The target was a toxin from Actinomycetes.

Target sequence: MSDEDTLATAGNPSVSGPLDDENPQRQLRIGFDTQARLLETVVLVWDDGTEEVIHAMKCRPRYLGLLD

Starting binder sequence: GNIPPNKLIRFNLSKDITVTIHQSKKRVDLYVVDSDLDNLLEAEYPKGKITVEYKGLSQKFVDKVMKEFYKQIEEFKKEQ

All structures and outcomes described here are computed predictions, and none has been tested experimentally.

## Mutant 1: K25I+L37D

Binding was modelled for K25I+L37D, which hurt it, leaving the starting design as the current lead. The mutant could not be placed reliably on the target. Binder K25 had only grazed target E22, but binder L37 had nestled against target M1, L39, A56 and M57 and shared a main-chain hydrogen bond with K58. Putting a carboxylate into that hydrophobic patch was probably the costlier change.

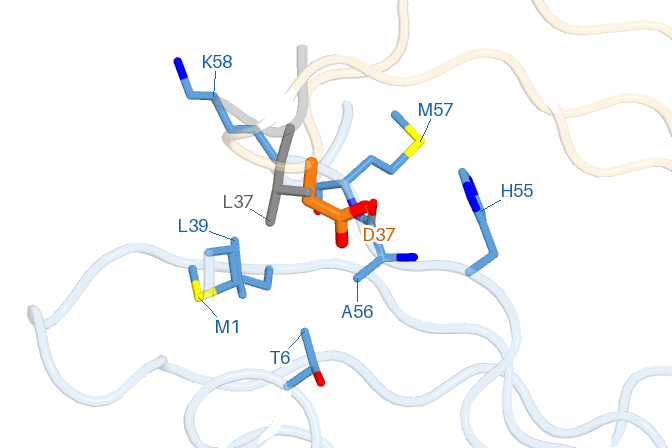
L37D laid onto the earlier pose near target M1, L39, A56 and M57, with the old side chain gray, the new one orange and target residues blue. Each close-up shows one of several predicted models, with close polar atoms joined by dashes; some don't hold up in repeat predictions, and the text doesn't count them.

## Mutant 2: H22W

Compared with the current lead, the binder carrying H22W showed a gain in predicted affinity, and the substitution was kept. On the binder's second strand, histidine had rested against target R26, L44 and I54. Tryptophan retained these contacts and also reached P24, so its larger ring likely covered this mostly nonpolar surface more fully. Binder V33 also picked up target H55.

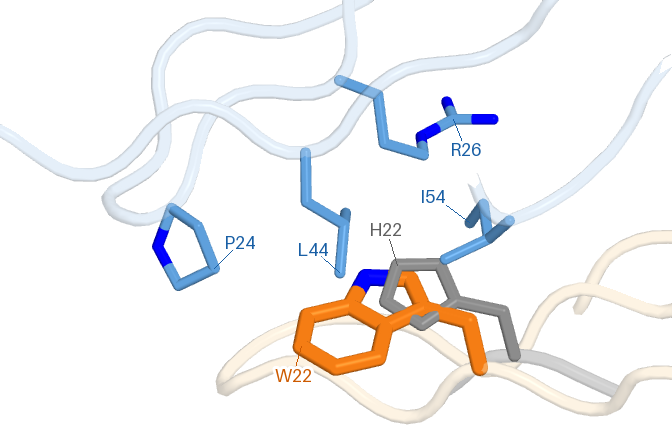
H22W with target P24, R26, L44 and I54.

## Mutant 3: D36N+L40V

The D36N+L40V mutant's affinity was estimated to be higher than the current lead's, and both substitutions were carried forward. Binder D36 had only brushed target K58, whereas N36 hydrogen-bonded to it through the loop backbone. Neither residue at binder position 40 held a steady contact, but binder R10 now leaned on target I54. Better seating of the loop may explain the gain, though neither substitution was tried alone.

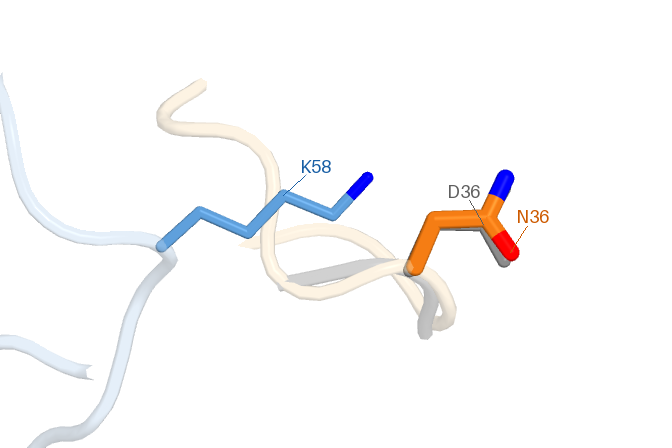
D36N beside target K58.

## Mutant 4: S24K+N36E

Set against the current lead, S24K+N36E was predicted to bind far worse and was dropped. Binder S24 had hydrogen-bonded to target E22, and binder N36 to target K58. The new charges looked complementary to those partners, yet no dependable complex emerged. Perhaps the longer side chains did not fit these loops.

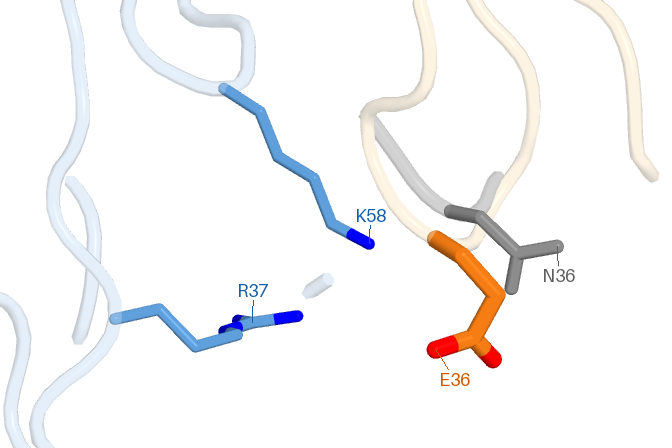
N36E with target R37 and K58.

## Mutant 5: F61D

F61D neither helped nor hurt computed binding and was not adopted. Position 61 lay in the binder's helix, where neither phenylalanine nor aspartate made lasting contact with the target, which probably explains the indifference.

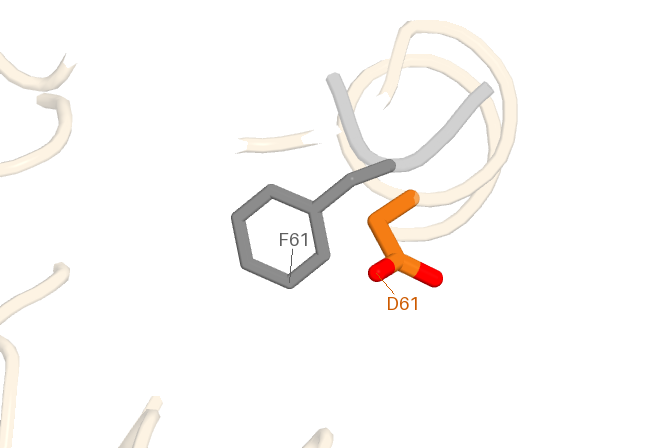
F61D, with no target residue near enough to draw.

## Mutant 6: Y31I+E42Y

Relative to the current lead, Y31I+E42Y showed a large loss of predicted affinity and was discarded. Binder Y31, on the third strand, had lain against target V42 and H55 and hydrogen-bonded to R26, while binder E42 had formed a salt bridge with target R60. The mutant had no well-defined placement. Isoleucine lacks the ring and hydroxyl, and tyrosine lacks the charge, so either loss could have been responsible.

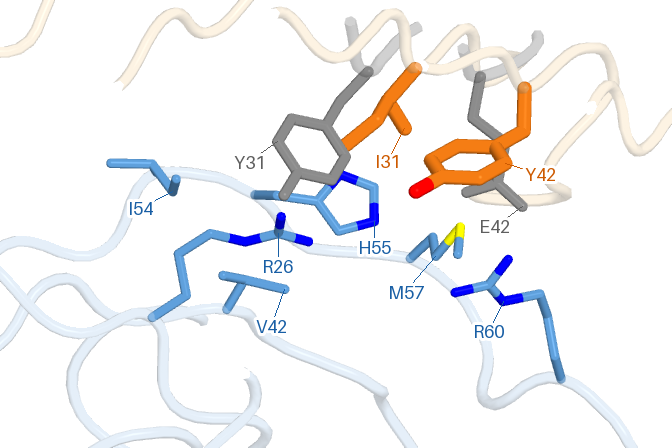
Y31I+E42Y with target R26, V42, H55 and R60.

## Mutant 7: L37T+N39Y

The affinity of L37T+N39Y was estimated to be far below that of the current lead, which stayed in place. Binder L37 and N39 had both touched target M57, with the leucine also reaching M1 and L39. The mutant's position was uncertain. Threonine, shorter and more polar, probably filled the leucine site poorly, and tyrosine may have added crowding.

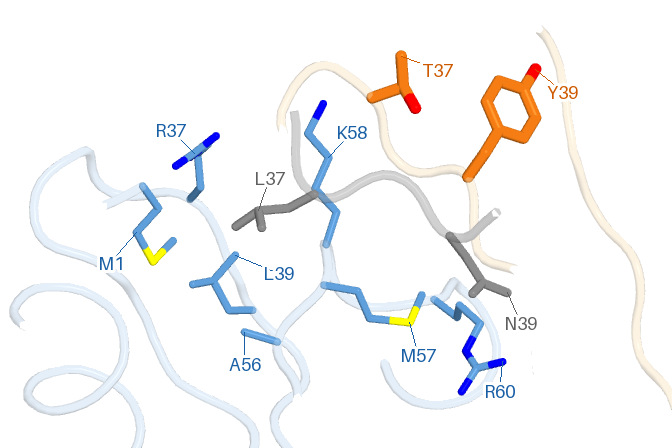
L37T+N39Y laid onto the earlier pose near target M1, L39 and M57.

## Mutant 8: K26E+L37I

When K26E+L37I was compared with the current lead, its modelled binding was far inferior, and it was set aside without a credible docking geometry. Binder K26 had formed a salt bridge with target D21 and rested on E22, so glutamate there would be expected to repel both. Isoleucine kept binder position 37 hydrophobic but moved the branch nearer the backbone, which may also have spoiled the fit.

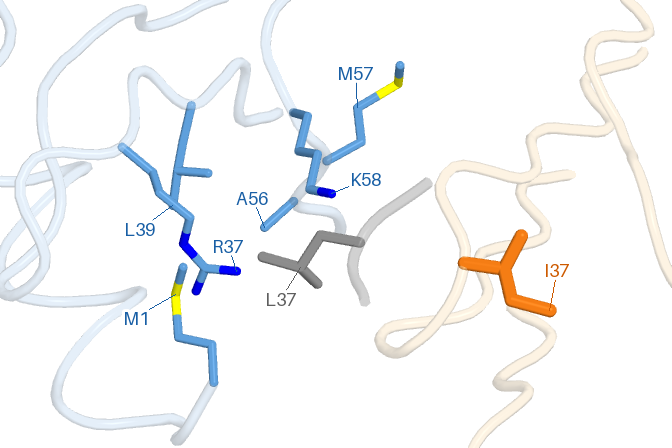
L37I laid onto the earlier pose near target M1, L39, M57 and K58.

## Mutant 9: S24R+L37T

Binding was computed for S24R+L37T, which hurt it severely, and the current lead was retained. No reliable arrangement was found. The pair removed both the binder serine that bonded to target E22 and the leucine that met target M1, L39 and M57. Like lysine earlier, arginine may have been too long for position 24, although L37T could equally account for the loss.

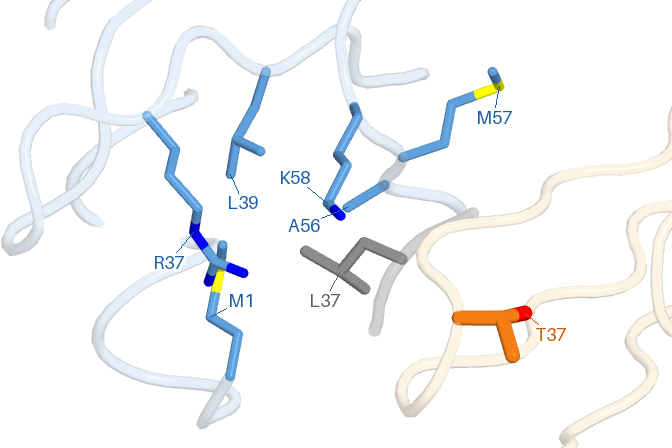
L37T laid onto the earlier pose near target M1, L39, A56 and M57.

## Mutant 10: W22D+Y31S

The binder carrying W22D+Y31S showed a large drop in predicted affinity and did not replace the current lead. Binder D22 formed a salt bridge with target R26 but gave up tryptophan's contacts with P24, L44 and I54. Binder S31 just skimmed target H55, losing tyrosine's hold on R26 and V42.

The binder shifted, breaking the bonds from its R10, S24 and K26 to the target's I54 backbone, E22 and D21, respectively. Binder R10 paired with target E52 instead, and binder K25 met target E22. The new ion pairs apparently could not replace the surface buried by two aromatic rings.

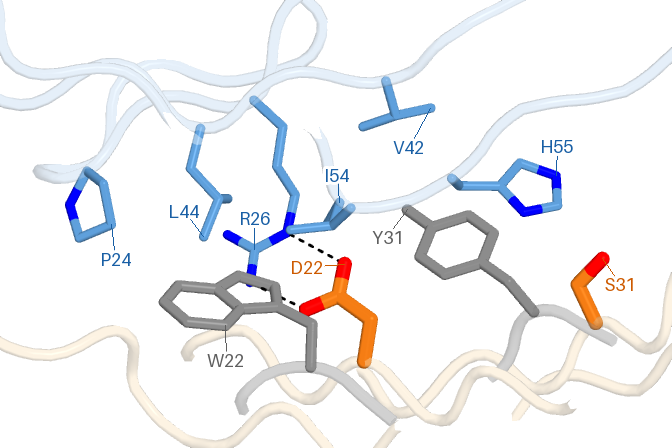
W22D+Y31S with target P24, R26, V42, L44, I54 and H55.

## Mutant 11: P46V+V65A

The estimated affinity of P46V+V65A exceeded that of the current lead, and both substitutions were kept. Neither position, in the binder's fourth strand and helix, steadily touched the target before or after. Elsewhere, binder D29, Y31 and V40 gained packing against target R26, I54 and M57, respectively. Binder V33 and N39 lost M57, and binder N36 lost its bond to target K58. Valine generally suits a strand better than proline, and alanine a helix better than valine, so the benefit may have come indirectly through the fold.

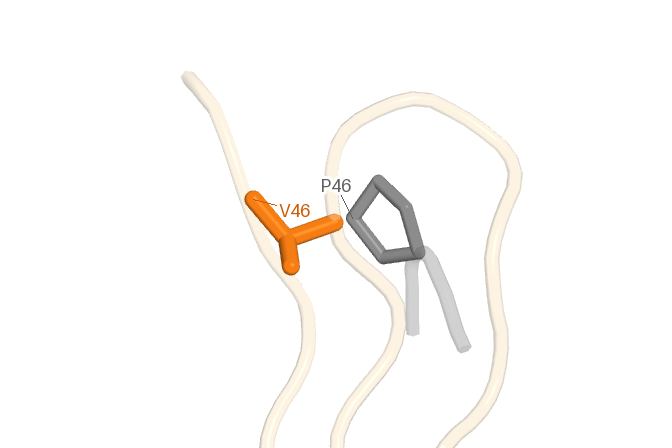
P46V, with no target residue within drawing range.

## Mutant 12: F61D

F61D was set against the new lead, and its predicted binding was again indistinguishable, so phenylalanine stayed. This binder helix position remained out of steady contact with either side chain.

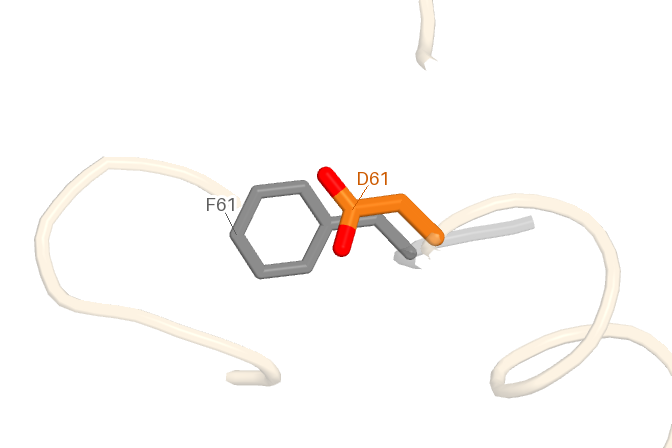
F61D, with no target residue close enough to show.

## Mutant 13: T20I+R27E

Modelling indicated that T20I+R27E hurt binding greatly, and the pair was dropped. The complex could not be resolved with confidence. Binder T20 had hydrogen-bonded to the backbone of target I54, which an isoleucine side chain cannot do. Binder R27 had lain against target R26 despite their like charges. Glutamate might have relieved that repulsion, but would also have sat near the target's acidic D20 and E22.

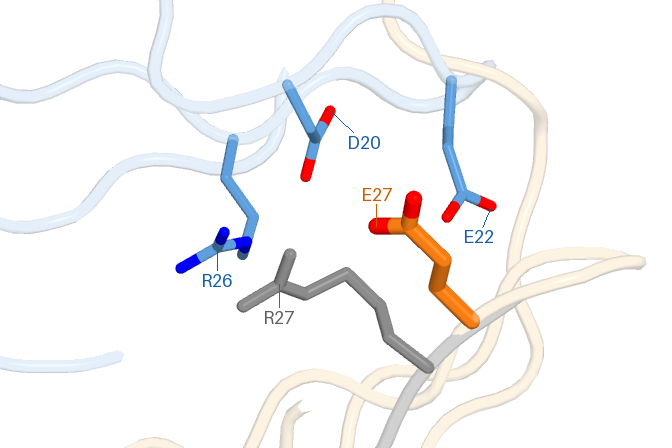
R27E laid onto the earlier pose near target D20, E22 and R26.

## Mutant 14: K26R+D38Q

Compared with the current lead, K26R+D38Q showed a steep loss of computed affinity and was not kept. Binder K26 had rested on target E22 and made a backbone hydrogen bond with it, while binder D38 had touched target K58. The mutant found no convincing placement. Arginine added bulk and glutamine removed a charge beside K58, but the contacts did not explain so large an effect.

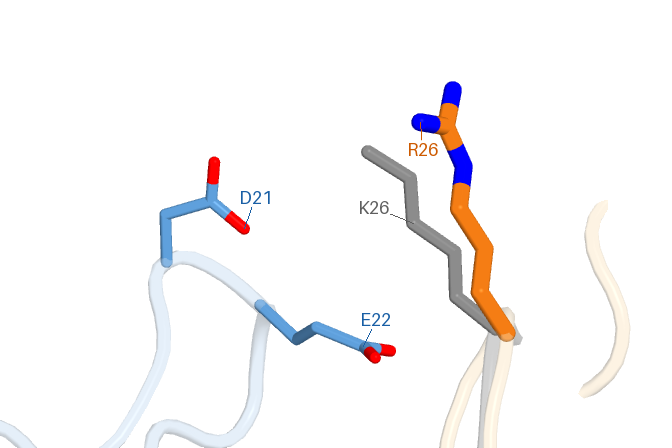
K26R laid onto the earlier pose near target D21 and E22.

## Mutant 15: D29N+V40Y

The D29N+V40Y mutant's affinity was predicted to be higher, and it became the current lead. Binder Y40 kept valine's contact with target M57 and extended to R60, plausibly because a broad ring suits those long side chains. Binder N29 stayed against target R26 but lost aspartate's salt bridge, and binder E44 now formed one with that arginine. Binder R27 also paired with target E22, while binder E42 lost a hydrogen bond to target H55. Neither substitution could be credited alone.

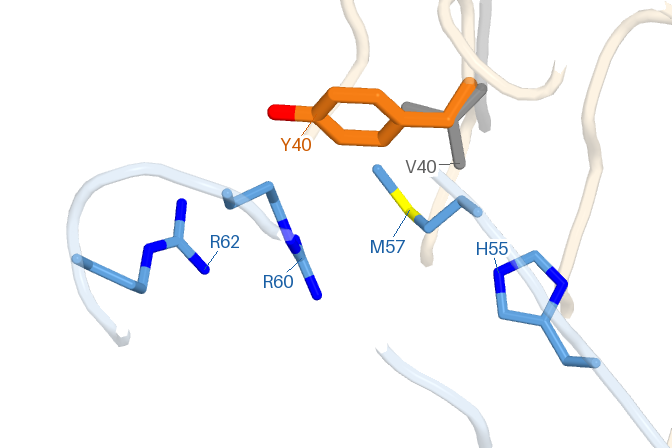
V40Y with target H55, M57, R60 and R62.

## Mutant 16: V32R+L37V

Against the current lead, V32R+L37V was computed to bind far worse and was discarded, with no trustworthy pose. Binder V32 had made only glancing contact with target H55. Valine at binder position 37 was probably too short to fill the site against target M1, L39 and M57, though the added arginine may have contributed.

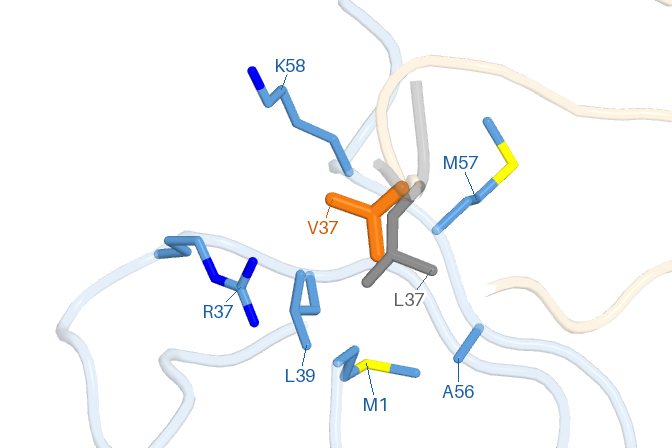
L37V with target M1, L39, M57 and K58.

## The final design

Mutant 15 was the best overall, differing from the start by H22W+D29N+D36N+L40Y+P46V+V65A. Its interface was modelled with confidence, and it was predicted to bind far better than the starting design.

Final sequence: GNIPPNKLIRFNLSKDITVTIWQSKKRVNLYVVDSNLDNYLEAEYVKGKITVEYKGLSQKFVDKAMKEFYKQIEEFKKEQ

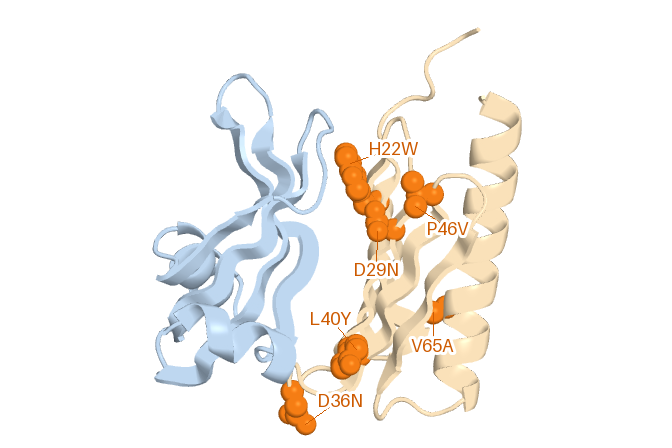
The final complex, with the target pale blue, the binder pale orange and side chains that differ from the start as orange spheres.

## What the predictions favored

The predictions favored aromatic residues on the binder's strands: W22 over target P24, R26, L44 and I54; Y31 against target V42, I54 and H55, with a hydrogen bond to R26; and Y40 across target M57 and R60. Only tryptophan's benefit was shown in isolation. Binder L37 anchored a loop against target M1, L39 and M57, with a main-chain bond to K58. Every mutant replacing it fared worse, even with isoleucine or valine, although each carried a second substitution.

Around this core, the favored design had a small hydrogen-bonding S24 and basic K26 and R27 facing the target's acidic D21 and E22. Binder E44 met target R26, and binder E42 and E53 met target R60, with E53 also reaching R62. Binder L8 and R10 lay against target I54, with R10 bonding to its backbone.

The predictions argued against trading the aromatic rings for small polar residues or altering L37. More tentatively, they disfavored long side chains at binder position 24, acids at 26 or 27, and loss of the hydroxyl at 20. A nearby opposite charge on the target was not enough to make a substitution favorable.